User: The surface this nanobody covers on carbon monoxide dehydrogenase subunit G, from Micrococcaceae, takes in a helix and the neighboring strands and loops.

The target sequence is: MPVVEESVVIPRPPQEVFDLLSNFDNVAVYDSSVTSSEQVGEGPTKVGTRGRGTSKVMGRHFDWTVEVTEFDPPRRMVSRSVEGKLDFTLTFTLEPADGGTRVTQRIDAASGLGGIFGKLADPLVERAQGRTVRANLETLAEWMAEHPQP

The starting nanobody is: DVQLVESGGGLVQPGGSLRLSCAYSGSLSDNFTMDWYRQAPGKERELVAGILAGARGEADSTNYADSVKGRFTISRDSAKNTVYLQMNSLKPEDTAVYYCNARPYFAYGSLDYWGQGTQVTVSS

Co-folded model of the target and the binder:
């Protein structure tokens, strides 16, 4: 099963980074494929909270829904896909680092990534997905550098 | 939307060569793979070769099925929006319909686009 893991250091405190990442309204800030996203329902994020959104990839739109399965602010949040054809688990892990916070995004895809591919497709899938994840993390870091908290 | 058009198939003698082309149109992201698959009569579709376009300043990445390594070469011409499969030392077992597949990736998954296929027949 393909696993992708990428990291970036953001020069902000872990609590500030975690607050941004754990709010499902903010996914489009850093994920270039996401055109809209929101929390389902009201209240603070916790285990069982769902987020939903729409992505656009090569002219095709699709919807997704995820559900939080682990929530340990400001250190860790795990979400999994629900109610759709995608099957993935997404983990954010935040660690204090010199100069701020090291954010690691890990994605475990059970299906839908590289689909029916045997060994031939796996190296290309992991490389392609890793490039996308790293680009998203770099966008997050740039956005936070340009948008200081009051 | 994305469209894929294969060409270059035909009848060729064993030991011969053939070059397939896959022209694509529509909006493509920077982060996609192009693959060739083939399907022989009565068999399942199988992956033959794949190419991932290199990022700015990087070389393309390629992979091949063991059955075609050393005989087939996948390449692309980004200026023409075309991917090629150069098939050398063809054998009767290479006879199949060959399909082009484009697969764009996003963080959590990918999509598939397929052409209609082109027939390759290797026969005496």
């Amino acid at each position: 099963m393909p696993v992708v893991e990428e990291s970036v250091v953001i020069p902000r405190p872990p609590q500030e980074v975690f607050d941004l990442l754990s709010n499902f309204d903010n996914v489009a800030v850093y994920d270039s494929s996401v055109t809209s996203s929101e929390q389902v329902g009201e209240g603070p994020t916790k285990v069982g909270t769902r987020g939903r959104g729409t992505s656009k990839v090569m002219g095709r739109h699709f919807d997704w829904t995820v559900e939080v399965t682990e929530f340990d602010p400001p250190r860790r949040m795990v979400s999994r896909s629900v109610e759709g054809k995608l099957d993935f688990t997404l983990t954010f892990t935040l660690e204090p680092a010199d100069g701020g916070t090291r954010v690691t995004q890990r994605i475990d895809a059970a299906s839908g990534l590289g689909g029916i591919f045997g060994k031939l497709a796996d190296p290309l899938v992991e490389r392609a997905q890793g490039r996308t994840v790293r680009a998203n993390l770099e966008t997050l870091a740039e956005w936070m550098a340009e948008h200081p908290q009051p | 939307d994305v469209q894929l058009v294969e060409s270059g198939g035909g009848l060729v003698q064993p030991g011969g060569s053939l070059r397939l082309s896959c022209a694509y149109s529509g909006s493509l992201s920077d982060n996609f793979t192009m693959d060739w698959y083939r399907q022989a009569p009565g068999k399942e579709r199988e992956l033959v070769a794949g190419i991932l376009a290199g990022a700015r300043g990087e070389a393309d990445s390629t992979n091949y099925a063991d059955s075609v390594k050393g005989r087939f070469t996948i390449s692309r011409d980004s200026a023409k929006n075309t991917v090629y499969l150069q098939m050398n030392s063809l054998k009767p077992e290479d006879t199949a319909v060959y399909y082009c597949n484009a697969r764009p990736y996003f963080a959590y998954g990918s999509l598939d686009y397929w052409g209609q296929g082109t027939q390759v027949t290797v026969s005496s």

How do they meet?

Advisor: The binder's CDR1 and CDR2 lie against the target helix around Arg127, Ala128 and Arg131, while CDR3 reaches a largely hydrophobic patch including the target's Val57, Phe62 and Leu86. Numbering is sequential along each chain, with no antibody scheme. Every structure here, and every gain, loss or neutral effect, is computed rather than measured.

User: What happens to the binder with asparagine in place of Ser29, leucine in place of Ala55 and phenylalanine in place of Leu111?

Advisor: The predicted effect is strongly positive. Phe111 keeps leucine's contacts with the target's Val57 and Arg60 and adds Phe62. Leu55 rests against the target's Arg131, which alanine only grazed, while Asn29 stays peripheral. Fuller hydrophobic packing is a plausible reason, though no single substitution can take the credit. This variant becomes the current lead.

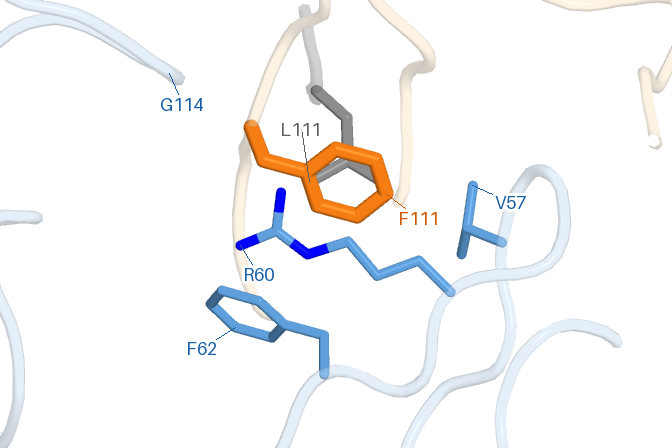
Phenylalanine in place of Leu111 near the target's Val57, Arg60 and Phe62, with the old side chain gray, the new one orange and target residues blue. Each close-up shows one of several predicted models, with close polar atoms joined by dashes; the text goes by what most predictions agree on, which may be fewer bonds.

User: And phenylalanine in place of both Leu28 and Pro104?

Advisor: That is expected to help. Both rings lie against the target's Met58, as their predecessors did, and position 104 gives up the target's Val57. Elsewhere, the binder's Asn29 settles against Met58 and its Tyr37 against the target's Ile116. Aromatic rings often pair well with methionine, which may explain the gain. Both substitutions join the current lead.

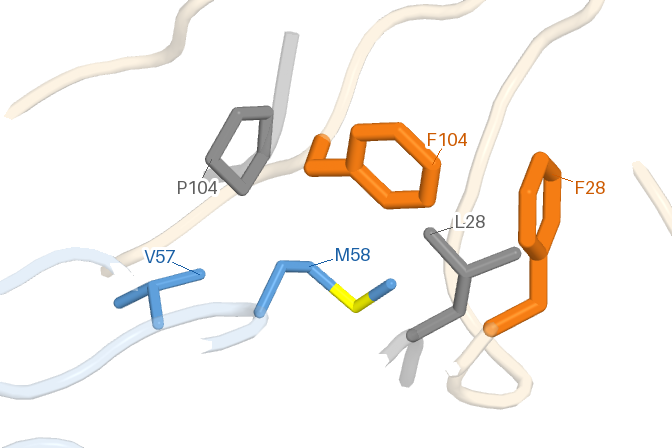
Phenylalanine in place of Leu28 and Pro104, with the target's Val57 and Met58.

User: What about phenylalanine in place of Leu52, with glycine in place of Ala107?

Advisor: The pair is predicted to be tolerated, with no real gain. Phe52 still covers the target's Arg127, Ala128 and Arg131 but misses Leu124. Gly107 loses alanine's backbone hydrogen bond to the target's Gln129 and only brushes its surroundings. The current lead stays.

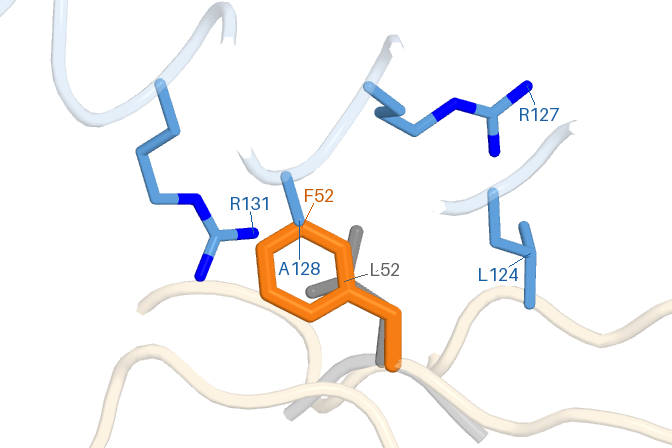
Phenylalanine in place of Leu52, with the target's Leu124, Arg127, Ala128 and Arg131.

User: Suppose glycine in place of Ala107 comes with tyrosine in place of Phe28?

Advisor: The predicted effect is neutral. Tyr28 has a looser hold on the target's Met58 than phenylalanine, and Gly107 again drops the bond to the target's Gln129. Those contacts seem dispensable here, but neither substitution is kept.

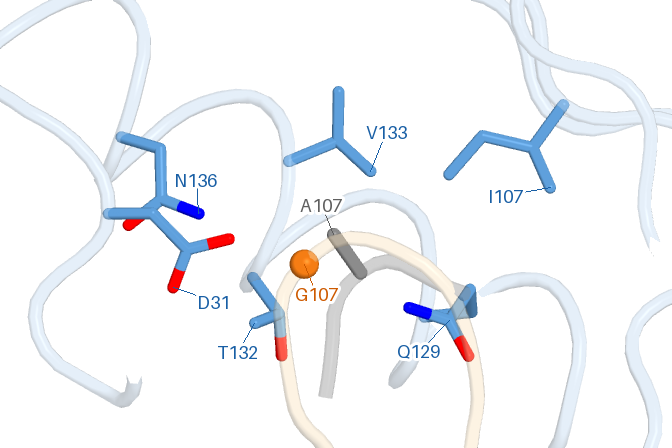
Glycine in place of Ala107, with target residues including Gln129, Thr132 and Asn136.

User: How about glycine in place of Leu52 and leucine in place of Tyr105?

Advisor: This variant is far less likely to bind, by the model, and has no reliable placement on the target. In the current lead, Leu52 covers the target helix from Leu124 to Arg131, and Tyr105 lies on its Val125, Ala128 and Gln129. Shrinking both probably strips away too much packing.

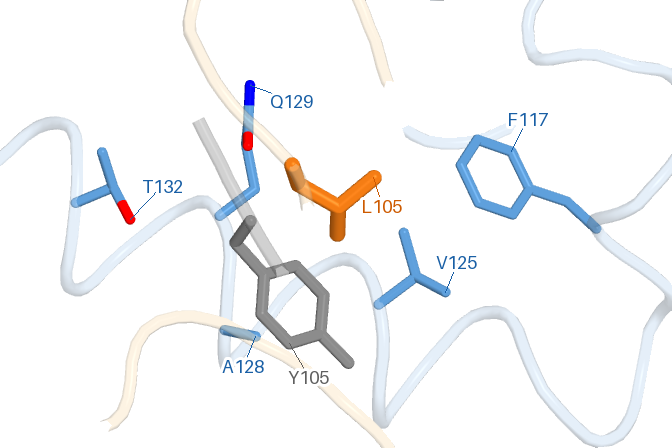
Leucine in place of Tyr105, with target residues including Val125, Ala128 and Gln129.

User: What does leucine in place of Gly109 do, alongside tryptophan in place of Phe111?

Advisor: It is computed to be highly unfavorable. Leu109 reaches the target's Phe62 and Leu86, where glycine only skimmed Gln129. Trp111 keeps most of phenylalanine's partners but loses the target's Leu113, and the binder's Asn31 loses its hydrogen bond to the target's Thr132. The added bulk may shift the binder, so new hydrophobic contacts need not be a gain.

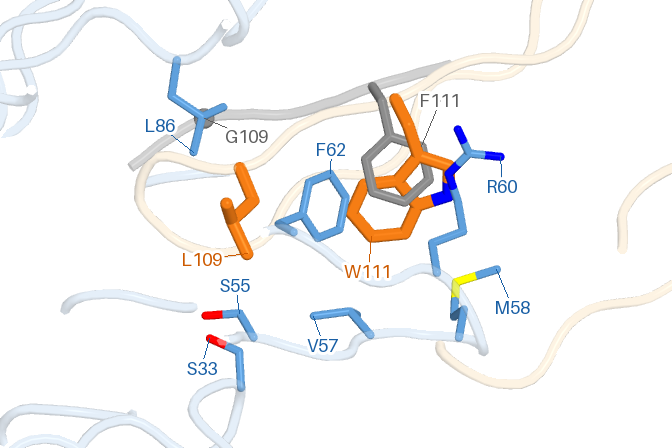
Tryptophan in place of Phe111 and leucine in place of Gly109, with target residues including Val57, Phe62 and Leu86.

User: And tryptophan in place of Ser27, glutamine in place of Gly54 and methionine in place of Tyr105?

Advisor: Together they are expected to hurt badly, and no trustworthy bound arrangement emerges. In the current lead, Ser27 only grazes the target's Met58 and Gly54 its Arg131. Larger residues might not fit there, or flexible methionine might poorly replace the ring on the helix; the causes cannot be separated.

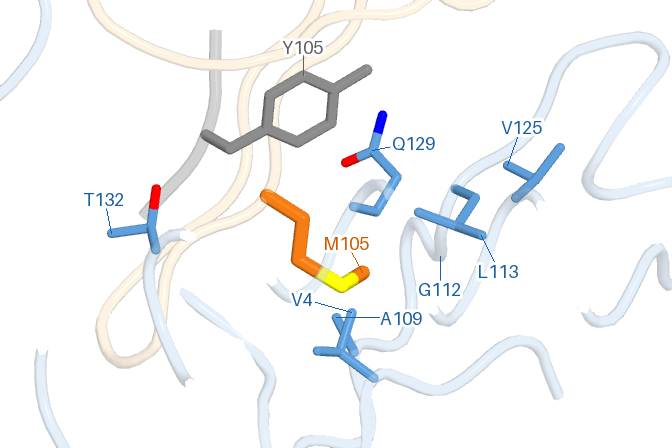
Methionine in place of Tyr105, with target residues including Val125, Gln129 and Thr132.

User: What about glutamate in place of Asn31, with leucine in place of Tyr105?

Advisor: The predicted effect is strongly negative. The binder's Asn31 hydrogen-bonds to the target's Arg131, Thr132 and Ala128 backbone, and glutamate loses these bonds, perhaps because it is longer and its side chain cannot donate one. Leu105 leaves the target's Ala128 and picks up Ile116 and Phe117, evidently without making up the loss.

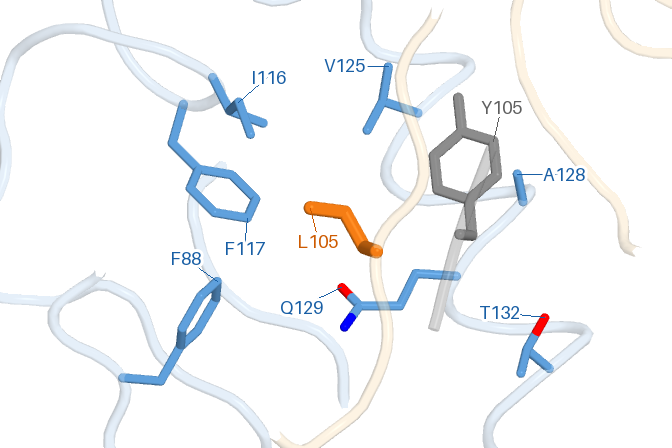
Leucine in place of Tyr105, with target residues including Ile116, Phe117, Val125 and Gln129.

User: How does the binder fare with tyrosine in place of Arg103 and leucine in place of Phe111?

Advisor: It is much less likely to bind, by the model. Tyr103 stays on the target's Val125 but lacks arginine's hydrogen bond to the Ile116 backbone. Leu111 holds the target's Arg60 and Phe62 while losing Val57, Met58 and Leu113, suggesting that it is too small to span this patch.

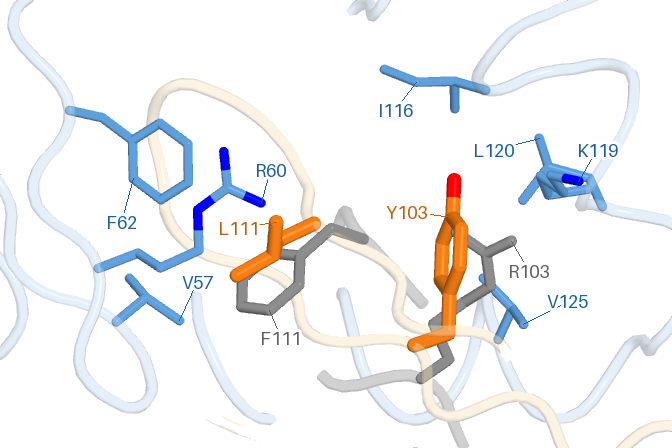
Leucine in place of Phe111 and tyrosine in place of Arg103, with target residues including Arg60, Phe62, Ile116 and Val125.

User: And lysine in place of Tyr105, with tyrosine in place of Phe111?

Advisor: That is predicted to be very damaging. Lys105 loses the target's Ala128 and brings a charge next to hydrophobic Val125. Tyr111 loses the target's Val57 and Met58, possibly because its hydroxyl repositions the ring. The binder's Phe106 also comes away from the target's Leu86.

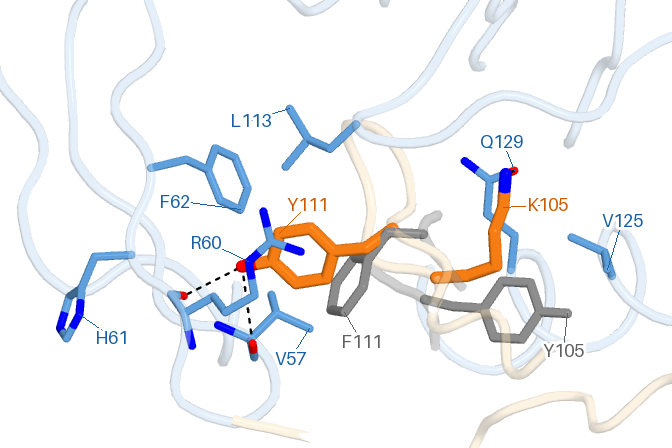
Tyrosine in place of Phe111 and lysine in place of Tyr105, with target residues including Val57, Phe62, Val125 and Gln129.

User: What of alanine in place of Ser27, arginine in place of Leu52 and tyrosine in place of Arg103?

Advisor: The combination is computed to be strongly unfavorable, with no dependable pose to inspect. Arg52 would put a positive charge where leucine lies between the target's Arg127 and Arg131, so repulsion is a reasonable guess. Removing the binder's Arg103 could contribute too, whereas its Ser27 makes little contact.

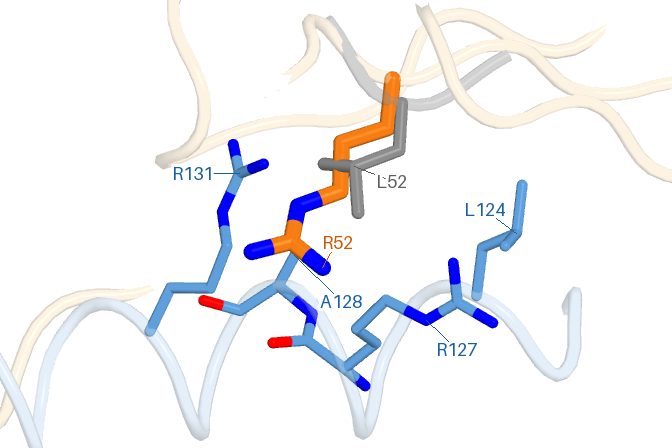
Arginine in place of Leu52, laid onto the current lead's pose, with the target's Leu124, Arg127, Ala128 and Arg131.

User: What happens with tyrosine in place of Leu55 and lysine in place of Ser110?

Advisor: They are expected to hurt considerably. Tyr55 lies on the target's Arg131 much as leucine does. Lys110 trades serine's backbone-to-backbone hydrogen bond with the target's Leu113 for contact with Val125, and the binder's Tyr37 detaches from the target's Ile116 and Leu120. The fit against that target loop may be disturbed.

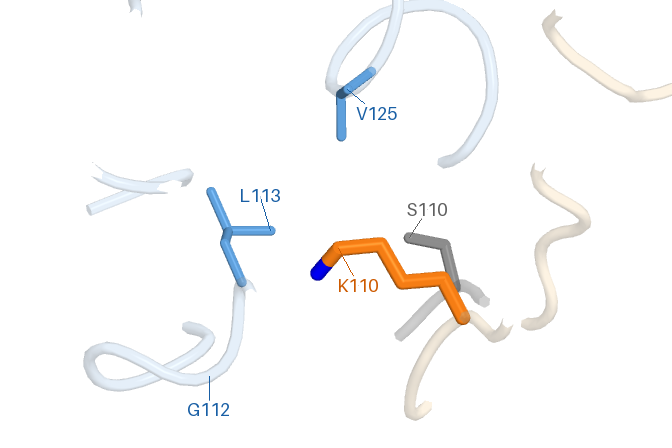
Lysine in place of Ser110, with the target's Gly112, Leu113 and Val125.

User: And asparagine in place of Asp35, with leucine in place of Tyr105?

Advisor: The predicted effect is sharply negative. The binder's Asp35 sits near the target's like-charged Asp122; asparagine removes that repulsion but keeps no stable contact, and the binder's Leu47 and Asn63 lose Asp122 too. Leu105 retains the target's Val125 and Ala128 but not Gln129. Any benefit from removing the charge could be masked by losing the ring.

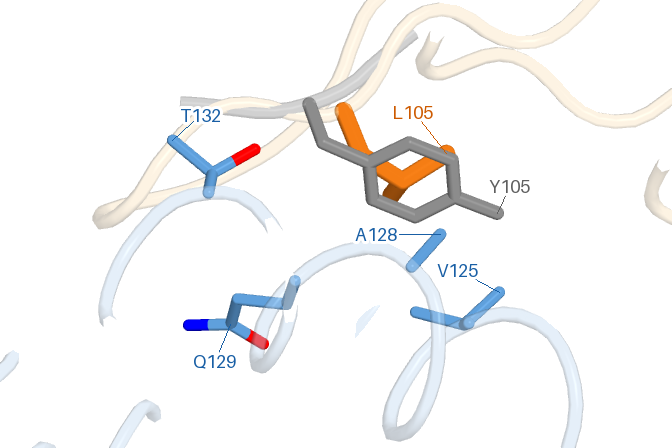
Leucine in place of Tyr105, with the target's Val125, Ala128, Gln129 and Thr132.

User: What about alanine in place of Gly109, with tryptophan in place of Phe111?

Advisor: This is predicted to be severely damaging. Ala109, like glycine, makes only glancing contacts, while Trp111 loses the target's Val57 and Met58. Tryptophan may be too large, or the loop may need glycine's flexibility. Both variants with Trp111 also replace Gly109, so either reading fits.

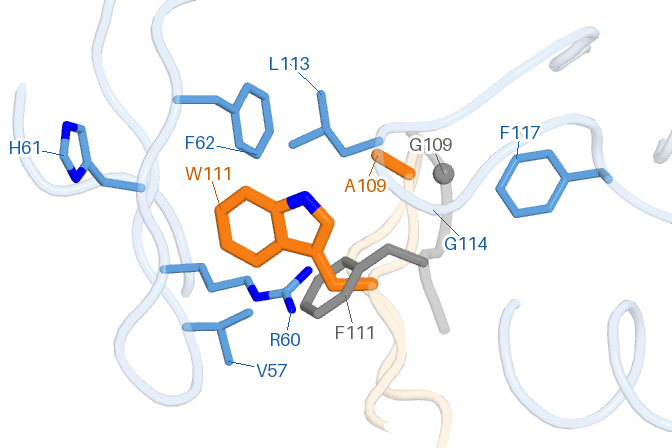
Tryptophan in place of Phe111 and alanine in place of Gly109, with target residues including Val57, Arg60, Phe62 and Leu113.

User: How about arginine in place of Phe106 and threonine in place of Asp112?

Advisor: Binding is far less likely, by the model. The binder's Phe106 nestles among the target's Val57, Phe62, Leu86 and Leu113. Arginine keeps only Val57 of these, adding the target's Ser33 and a backbone hydrogen bond to Gln129. Thr112 loses aspartate's faint contacts. A charge in that greasy pocket is the likelier cause.

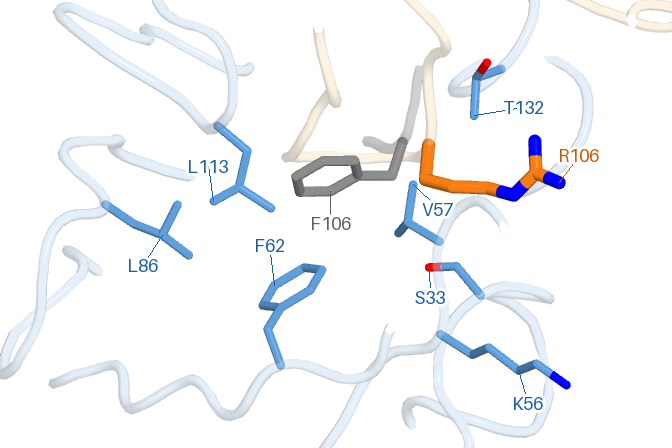
Arginine in place of Phe106, with target residues including Ser33, Val57, Phe62 and Leu86.

User: And proline in place of Ala53, with phenylalanine in place of Tyr105?

Advisor: The pair is predicted to be advantageous. Pro53 preserves the backbone hydrogen bond to the target's Arg131, and Phe105 keeps tyrosine's contacts with the target's Val125, Ala128 and Gln129. The binder's Asp30 gains a backbone bond to Arg131. Proline may stiffen CDR2, and the ring may sit better without a hydroxyl, but the contacts hardly settle it. Both are carried forward.

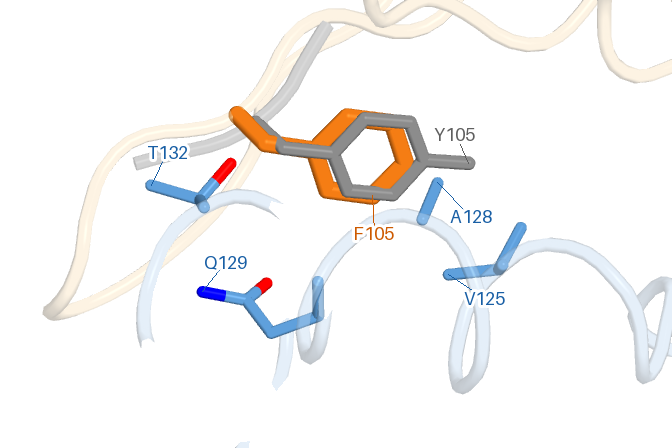
Phenylalanine in place of Tyr105, with the target's Val125, Ala128, Gln129 and Thr132.

User: Which design comes out best overall?

Advisor: That latest variant, which is far more likely to bind than the start, by the model, and has a confidently predicted interface. It carries Phe28, Asn29, Pro53, Leu55, Phe104, Phe105 and Phe111.

Its sequence is: DVQLVESGGGLVQPGGSLRLSCAYSGSFNDNFTMDWYRQAPGKERELVAGILPGLRGEADSTNYADSVKGRFTISRDSAKNTVYLQMNSLKPEDTAVYYCNARFFFAYGSFDYWGQGTQVTVSS

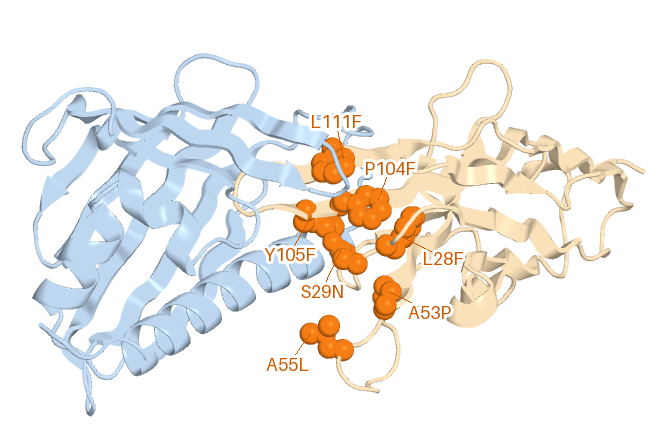
The whole final complex, with the target pale blue, the binder pale orange and side chains that differ from the start as orange spheres.

User: So what does this target want from a binder?

Advisor: The predictions favor an aromatic CDR3: Phe106 and Phe111 over the target's Val57 and Phe62, Phe104 beside its Met58, Tyr108 against its Trp64, Phe88 and Leu90, and a ring at binder position 105 on the helix. Along that helix they favor hydrophobic residues at binder positions 52 and 55, with hydrogen bonds to the target's Arg131 from the binder's Asn31 and the backbone at 53.

They lean against charges at binder positions 31, 52, 105, 106 and 110, nonaromatic residues at 105, and replacing Arg103, Gly109 or Phe111. Since the substitutions always come in groups, these preferences are inferences, best supported at 105 and 111, where several variants agree.